# Editing a minibinder against the archaeal arsenical resistance operon repressor ArsR

The target, ArsR: MTVIPCSYDISSERLERVRELSRGDFKDVISIFKVLSDSTRLKILRMLEGDSLCVCVFVEVLGCRYSALSYHLKLLKEVGLIDCRREGNFLIYCLTGRGREVLKRIDEIEDLM

The starting minibinder: GRLRIEEVKTPEDMADFVLEFAHEEGKVERAIQMLQSLRDGKITFDRFLDFLEDDDEDMQRAIQLLRQNRDDFLDWLRENF

Every structure and every effect on binding described here was predicted by computation, not measured.

## Step 1: R30Q

Of the two, the starting design and the R30Q variant, neither was predicted to be the better binder. The binder's Arg30, on helix 2, sat near another positive charge, the target's Arg86. Glutamine removed that pairing and made no lasting contact itself, while the binder's Gln33 gained a hydrogen bond to Arg86. The repulsion had apparently cost little, and the starting sequence remained the working design.

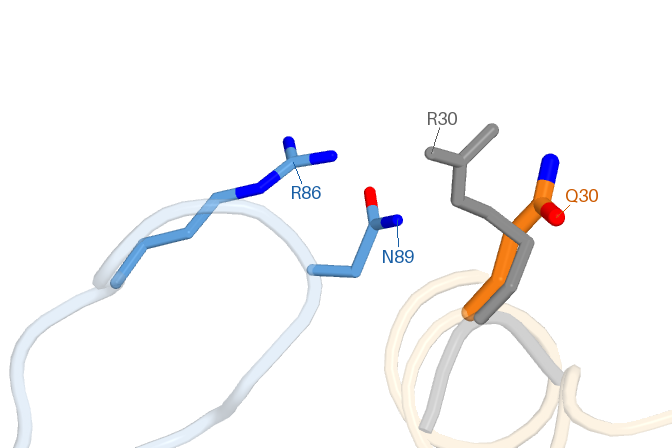
R30Q, with the old side chain in gray, the new one in orange, and the target's Arg86 and Asn89 in blue. Throughout, dashed lines are the polar contacts of just the one model drawn; the text follows the consensus of the predictions, so the two can differ.

## Step 2: D16E/F81L

Here's the takeaway for D16E/F81L: predicted binding deteriorated sharply. The binder's Asp16, on helix 1, had formed a salt bridge with the target's Arg65 and hydrogen bonds to Ser67 and the Tyr66 backbone. The binder's terminal Phe81 had rested against the target's Ser70. With both swapped, the complex could not be modelled reliably. The pair was dropped, with each swap's share of the damage unknown.

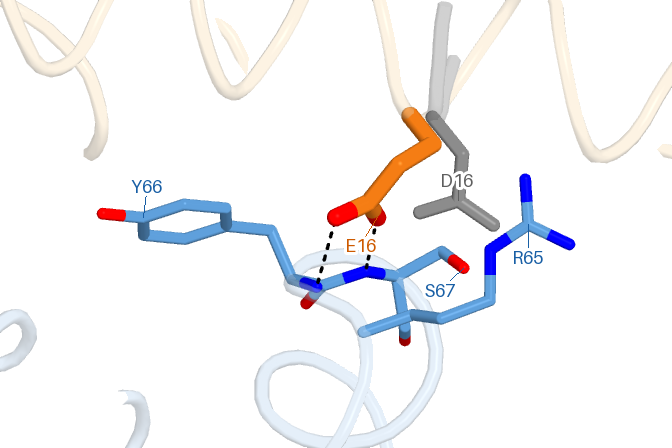
D16E beside the target's Arg65, Tyr66 and Ser67.

## Step 3: E12A

Taken alone, the E12A variant was expected to bind about as tightly as the working design. Alanine gave up the hydrogen bond and packing between the binder's Glu12, on helix 1, and the target's Ser67, suggesting that those contacts were dispensable. Glu12 stayed.

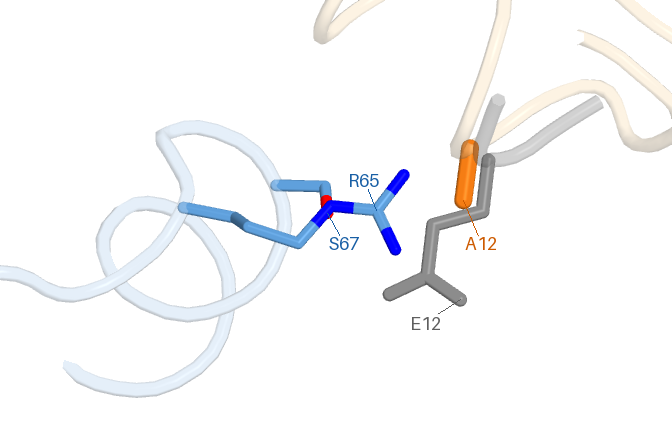
E12A near the target's Arg65 and Ser67.

## Step 4: E20M/I32L

Introduced into this binder, E20M/I32L was a setback for predicted binding. On helix 1, Met20 only grazed the target's Tyr66, as glutamate had. On helix 2, Leu32 kept isoleucine's contact with the target's Val55 but lost Leu91. Poorer nonpolar packing may have been responsible, though other contacts shifted too and neither swap was tested alone. Neither was kept.

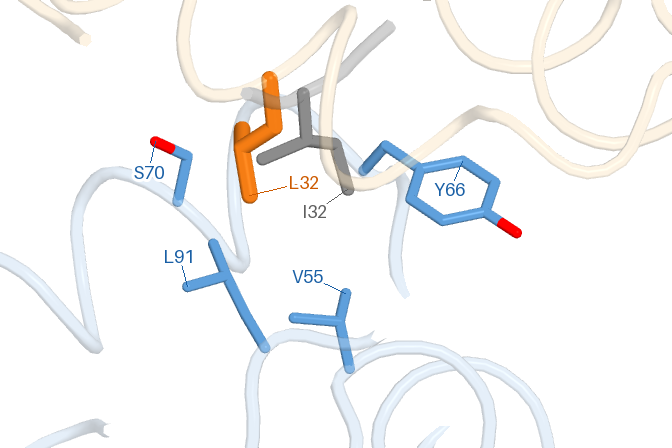
I32L among the target's Val55, Tyr66, Ser70 and Leu91.

## Step 5: E29R

Between the working design and the E29R variant, the better predicted binder was the working design, by far. The binder's Glu29, on helix 2, had lain against the target's Asn89 and Phe90 and hydrogen-bonded to the Leu91 backbone. Arginine gave no trustworthy binding arrangement and was discarded. Its long, positive side chain probably could not replace a carboxylate as a hydrogen bond acceptor.

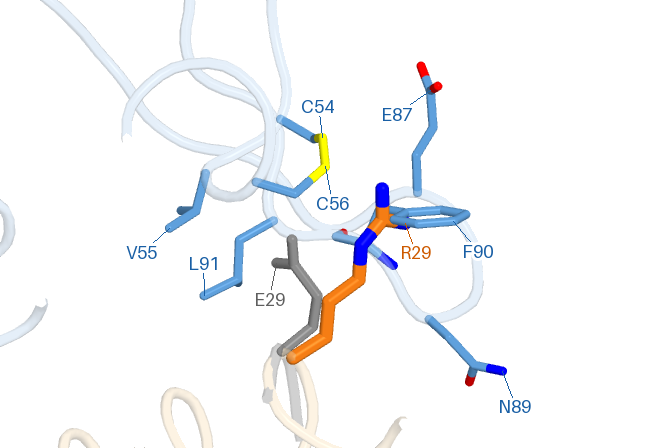
E29R overlaid on the working design's pose, near the target's Val55, Asn89, Phe90 and Leu91.

## Step 6: V28A/Q36L

The takeaway for V28A/Q36L was that computed binding held steady. Both swaps were on helix 2, where Ala28 still met the target's Tyr66 and Leu36, like glutamine, only brushed its Leu91. The binder's Glu29 and Gln33 gained hydrogen bonds to the target's backbone, perhaps offsetting the contact its Ile32 lost with Leu91. The working design was unchanged.

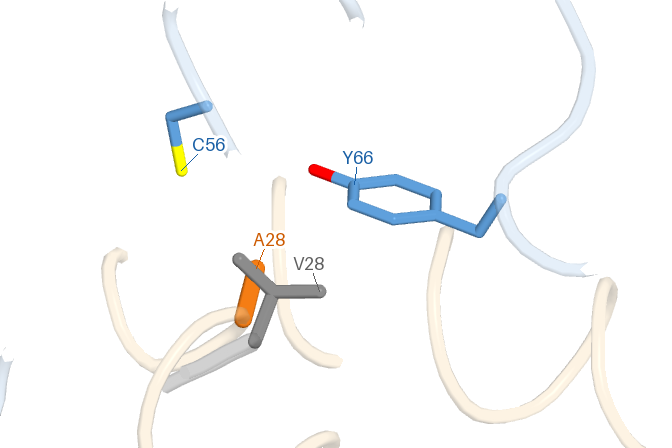
V28A next to the target's Cys56 and Tyr66.

## Step 7: H23W/F81T

The H23W/F81T variant was expected to bind far less tightly than the working design. The binder's His23, on helix 1, had packed against and hydrogen-bonded to the target's Tyr66, while Phe81 had met the target's Ser70. The variant could not be placed with confidence and was set aside. Tryptophan's bulk, the missing terminal ring, or both could have been responsible.

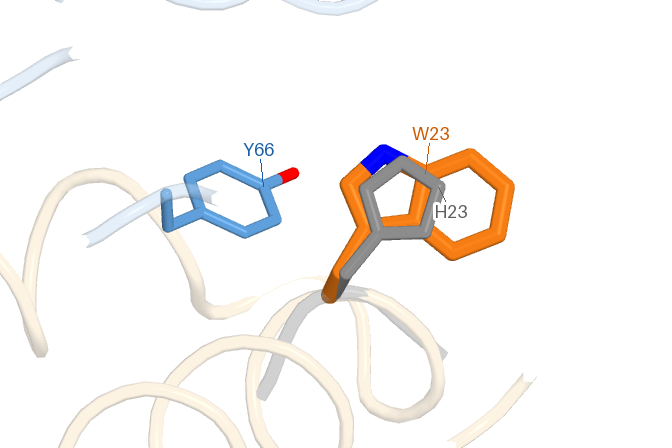
H23W overlaid on the working design's pose, beside the target's Tyr66.

## Step 8: E29L

In this binder, E29L was a large setback for predicted binding. Leucine's nonpolar side chain could not reproduce Glu29's hydrogen bond to the target's Leu91 backbone, and no dependable complex emerged. Since leucine was neutral, arginine's positive charge seemed not to be the whole problem at this position. Glu29 stayed.

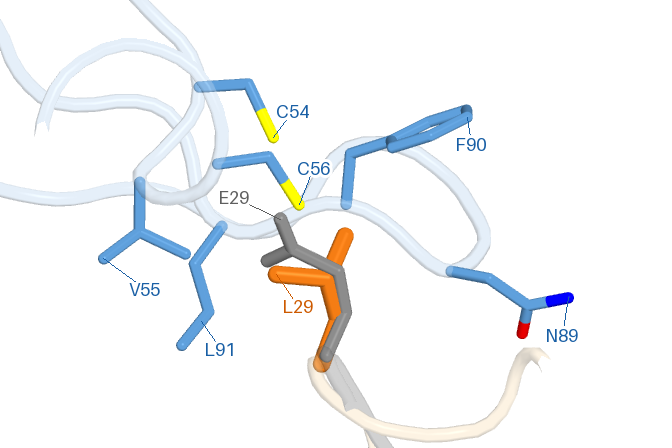
E29L with the target's Val55, Asn89, Phe90 and Leu91.

## Step 9: E29V

Of the working design and the E29V variant, the working design was computed to bind better. Valine also lacked an acceptor for the target's backbone, and the binder's placement was again uncertain. The loss was smaller than with leucine or arginine, a difference the contacts did not explain. The swap was dropped.

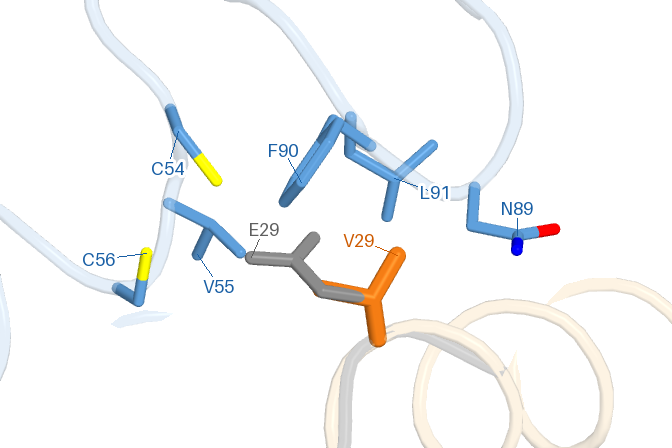
E29V with the target's Val55, Asn89, Phe90 and Leu91.

## Step 10: F81I

Here's the takeaway for F81I: modelled binding deteriorated steeply. The binder's Phe81, in the terminal loop, had both packed against the target's Ser70 and hydrogen-bonded to it through its own backbone. Isoleucine retained those backbone atoms yet gave no reliable complex, implying that the ring's size or flat shape mattered. Phe81 stayed.

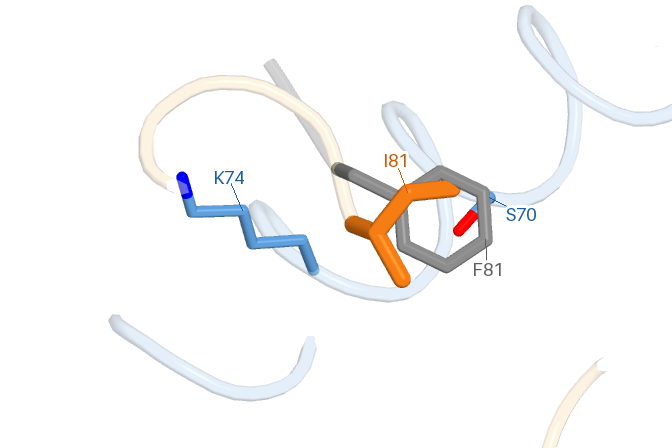
F81I near the target's Ser70 and Lys74.

## Step 11: D16Y

Taken alone, the D16Y variant was predicted to bind much more weakly than the working design. It found no convincing position on the target and was discarded. A large, neutral ring was probably unable to stand in for the binder's compact Asp16 against the target's Arg65, Tyr66 and Ser67.

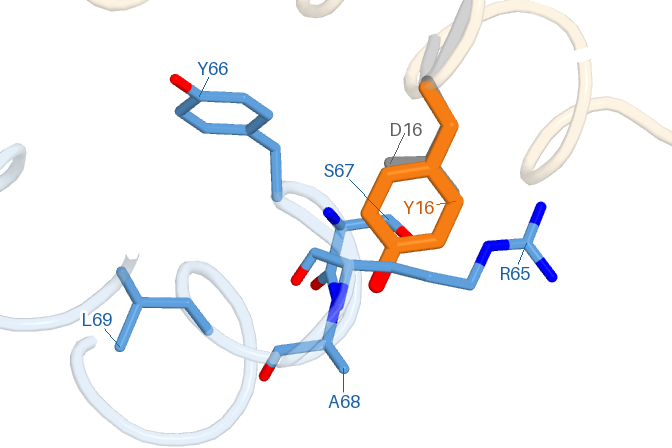
D16Y overlaid on the working design's pose, beside the target's Arg65 through Leu69.

## Step 12: E12Q/Q36W

Introduced together, E12Q/Q36W made a neutral change for predicted binding. The binder's Gln12 kept the hydrogen bond to the target's Ser67. Where the binder's Gln36 had made only glancing contact, Trp36 hydrogen-bonded to the target's Ser70 and leaned on Leu91. Meanwhile, the binder's Gln33 stopped packing against the target's Arg86. The gains and losses may have cancelled, and neither swap was kept.

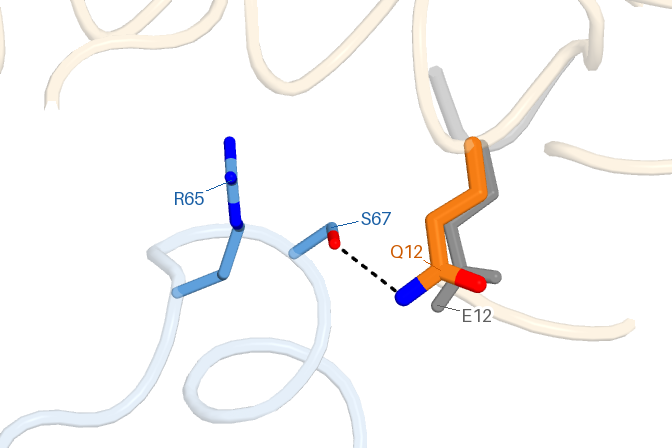
E12Q beside the target's Arg65 and Ser67.

## Step 13: E79R

Between the working design and the E79R variant, neither emerged as the better predicted binder. On helix 4, glutamate and arginine alike only skimmed the target's Tyr71 and Lys74. The position was probably too peripheral for a charge reversal to matter, and Glu79 remained.

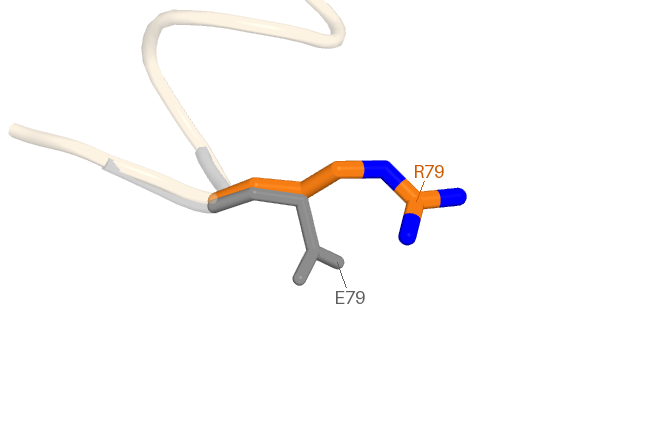
E79R, with no target residue close enough to be drawn.

## Step 14: D16L

The takeaway for D16L was that computed binding fell a long way. Leucine resembled aspartate in shape, but its side chain could form neither the salt bridge to the target's Arg65 nor the hydrogen bonds to Tyr66 and Ser67. The variant had no well-defined bound position, suggesting that shape alone was not enough. Asp16 stayed.

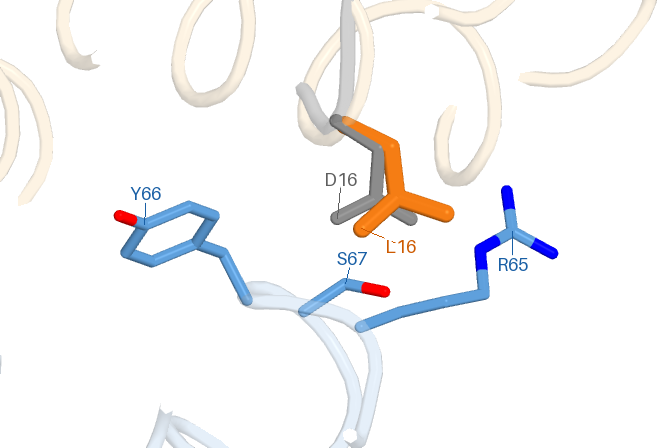
D16L overlaid on the working design's pose, beside the target's Arg65, Tyr66 and Ser67.

## Step 15: I32F

Taken alone, the I32F variant was expected to bind more tightly than the working design. The binder's Ile32 had touched the target's Val55 and Leu91. Phenylalanine kept Val55, gave up Leu91, and reached Tyr66 and Ser70, so its broad ring plausibly filled this space better.

Nearby, the binder's Glu29 gained a hydrogen bond to the target's Val55 backbone and Gln36 gained one to the target's Tyr93, although the binder's His23 lost its packing against Tyr66. I32F was carried into the working design.

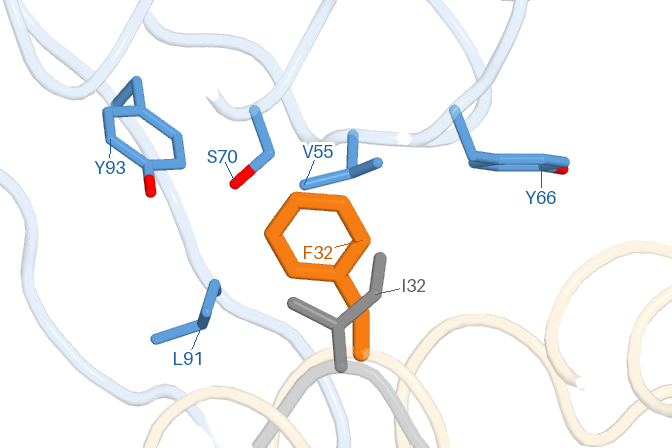
I32F among the target's Val55, Tyr66, Ser70, Leu91 and Tyr93.

## Step 16: E29D/Q33M

Introduced into the binder carrying Phe32, E29D/Q33M was an improvement for predicted binding. In that design, Glu29 had touched the target's Cys54 and Phe90 and hydrogen-bonded to the backbone of Val55 and Cys56. The shorter Asp29 kept those bonds, added one to the Leu91 backbone, and nestled against Val55, Cys56 and Phe90.

One helical turn away, Met33 traded glutamine's hydrogen bonds to the target's Arg86 and Asn89 for packing across Arg86, Asn89 and Phe90, while still touching Leu91. Elsewhere, the binder's Glu12 gained a salt bridge to the target's Arg65, the binder's His23 packed against the target's Val59 and Tyr66, and the binder's Asp16 lost its bond to the Tyr66 backbone. A better-fitting acid, broader packing, or both may have helped. The swaps were carried forward together.

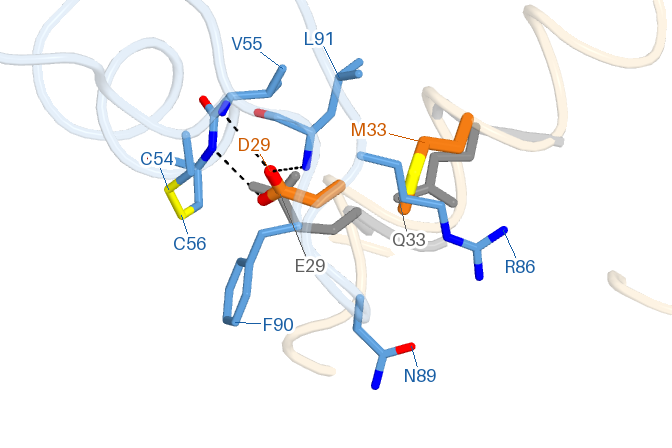
E29D/Q33M beside the target's Val55, Cys56, Arg86, Asn89, Phe90 and Leu91.

## The final design: E29D/I32F/Q33M

The best design overall differed from the start only on helix 2, and was predicted to bind far better, with a confidently modelled interface.

Its sequence: GRLRIEEVKTPEDMADFVLEFAHEEGKVDRAFMMLQSLRDGKITFDRFLDFLEDDDEDMQRAIQLLRQNRDDFLDWLRENF

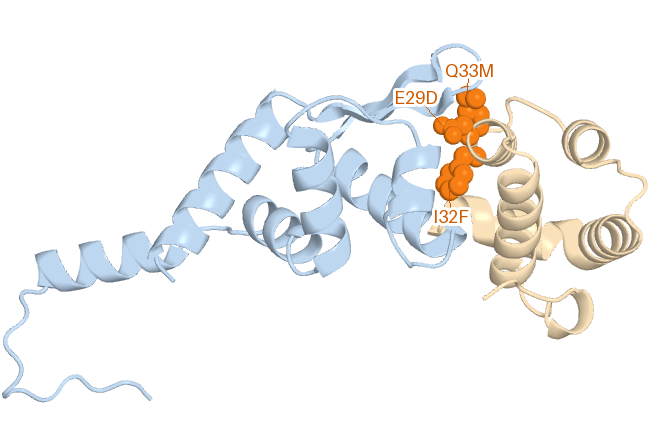
The final complex, with ArsR in pale blue, the binder in pale orange, and the E29D/I32F/Q33M side chains as orange spheres.

## What ArsR wants from a binder

The predictions favored short acidic side chains where the target offered its backbone for hydrogen bonding. The binder's Asp16 engaged the target's Arg65 and Ser67, while its Asp29 met the target's Val55, Cys56 and Leu91. Glutamate also served at binder position 29, but arginine, leucine and valine were disfavored there, as were tyrosine and leucine at 16.

Around those acids, the predictions favored broad packing: phenylalanine at binder position 32 against the target's Val55 and Ser70 and, in company with Asp29, methionine at 33 across the target's Arg86, Asn89, Phe90 and Leu91. They also favored keeping the binder's Phe81 against Ser70, since every variant without it fared far worse, although only isoleucine was tested alone. The binder's His23 looked worth keeping against the target's Tyr66, on the weaker evidence of a paired swap.

Binder positions 12, 28, 30, 36 and 79 tolerated the swaps tried without improving predicted binding. The changes to avoid were those that removed the acid at 16 or 29, or the ring at 81.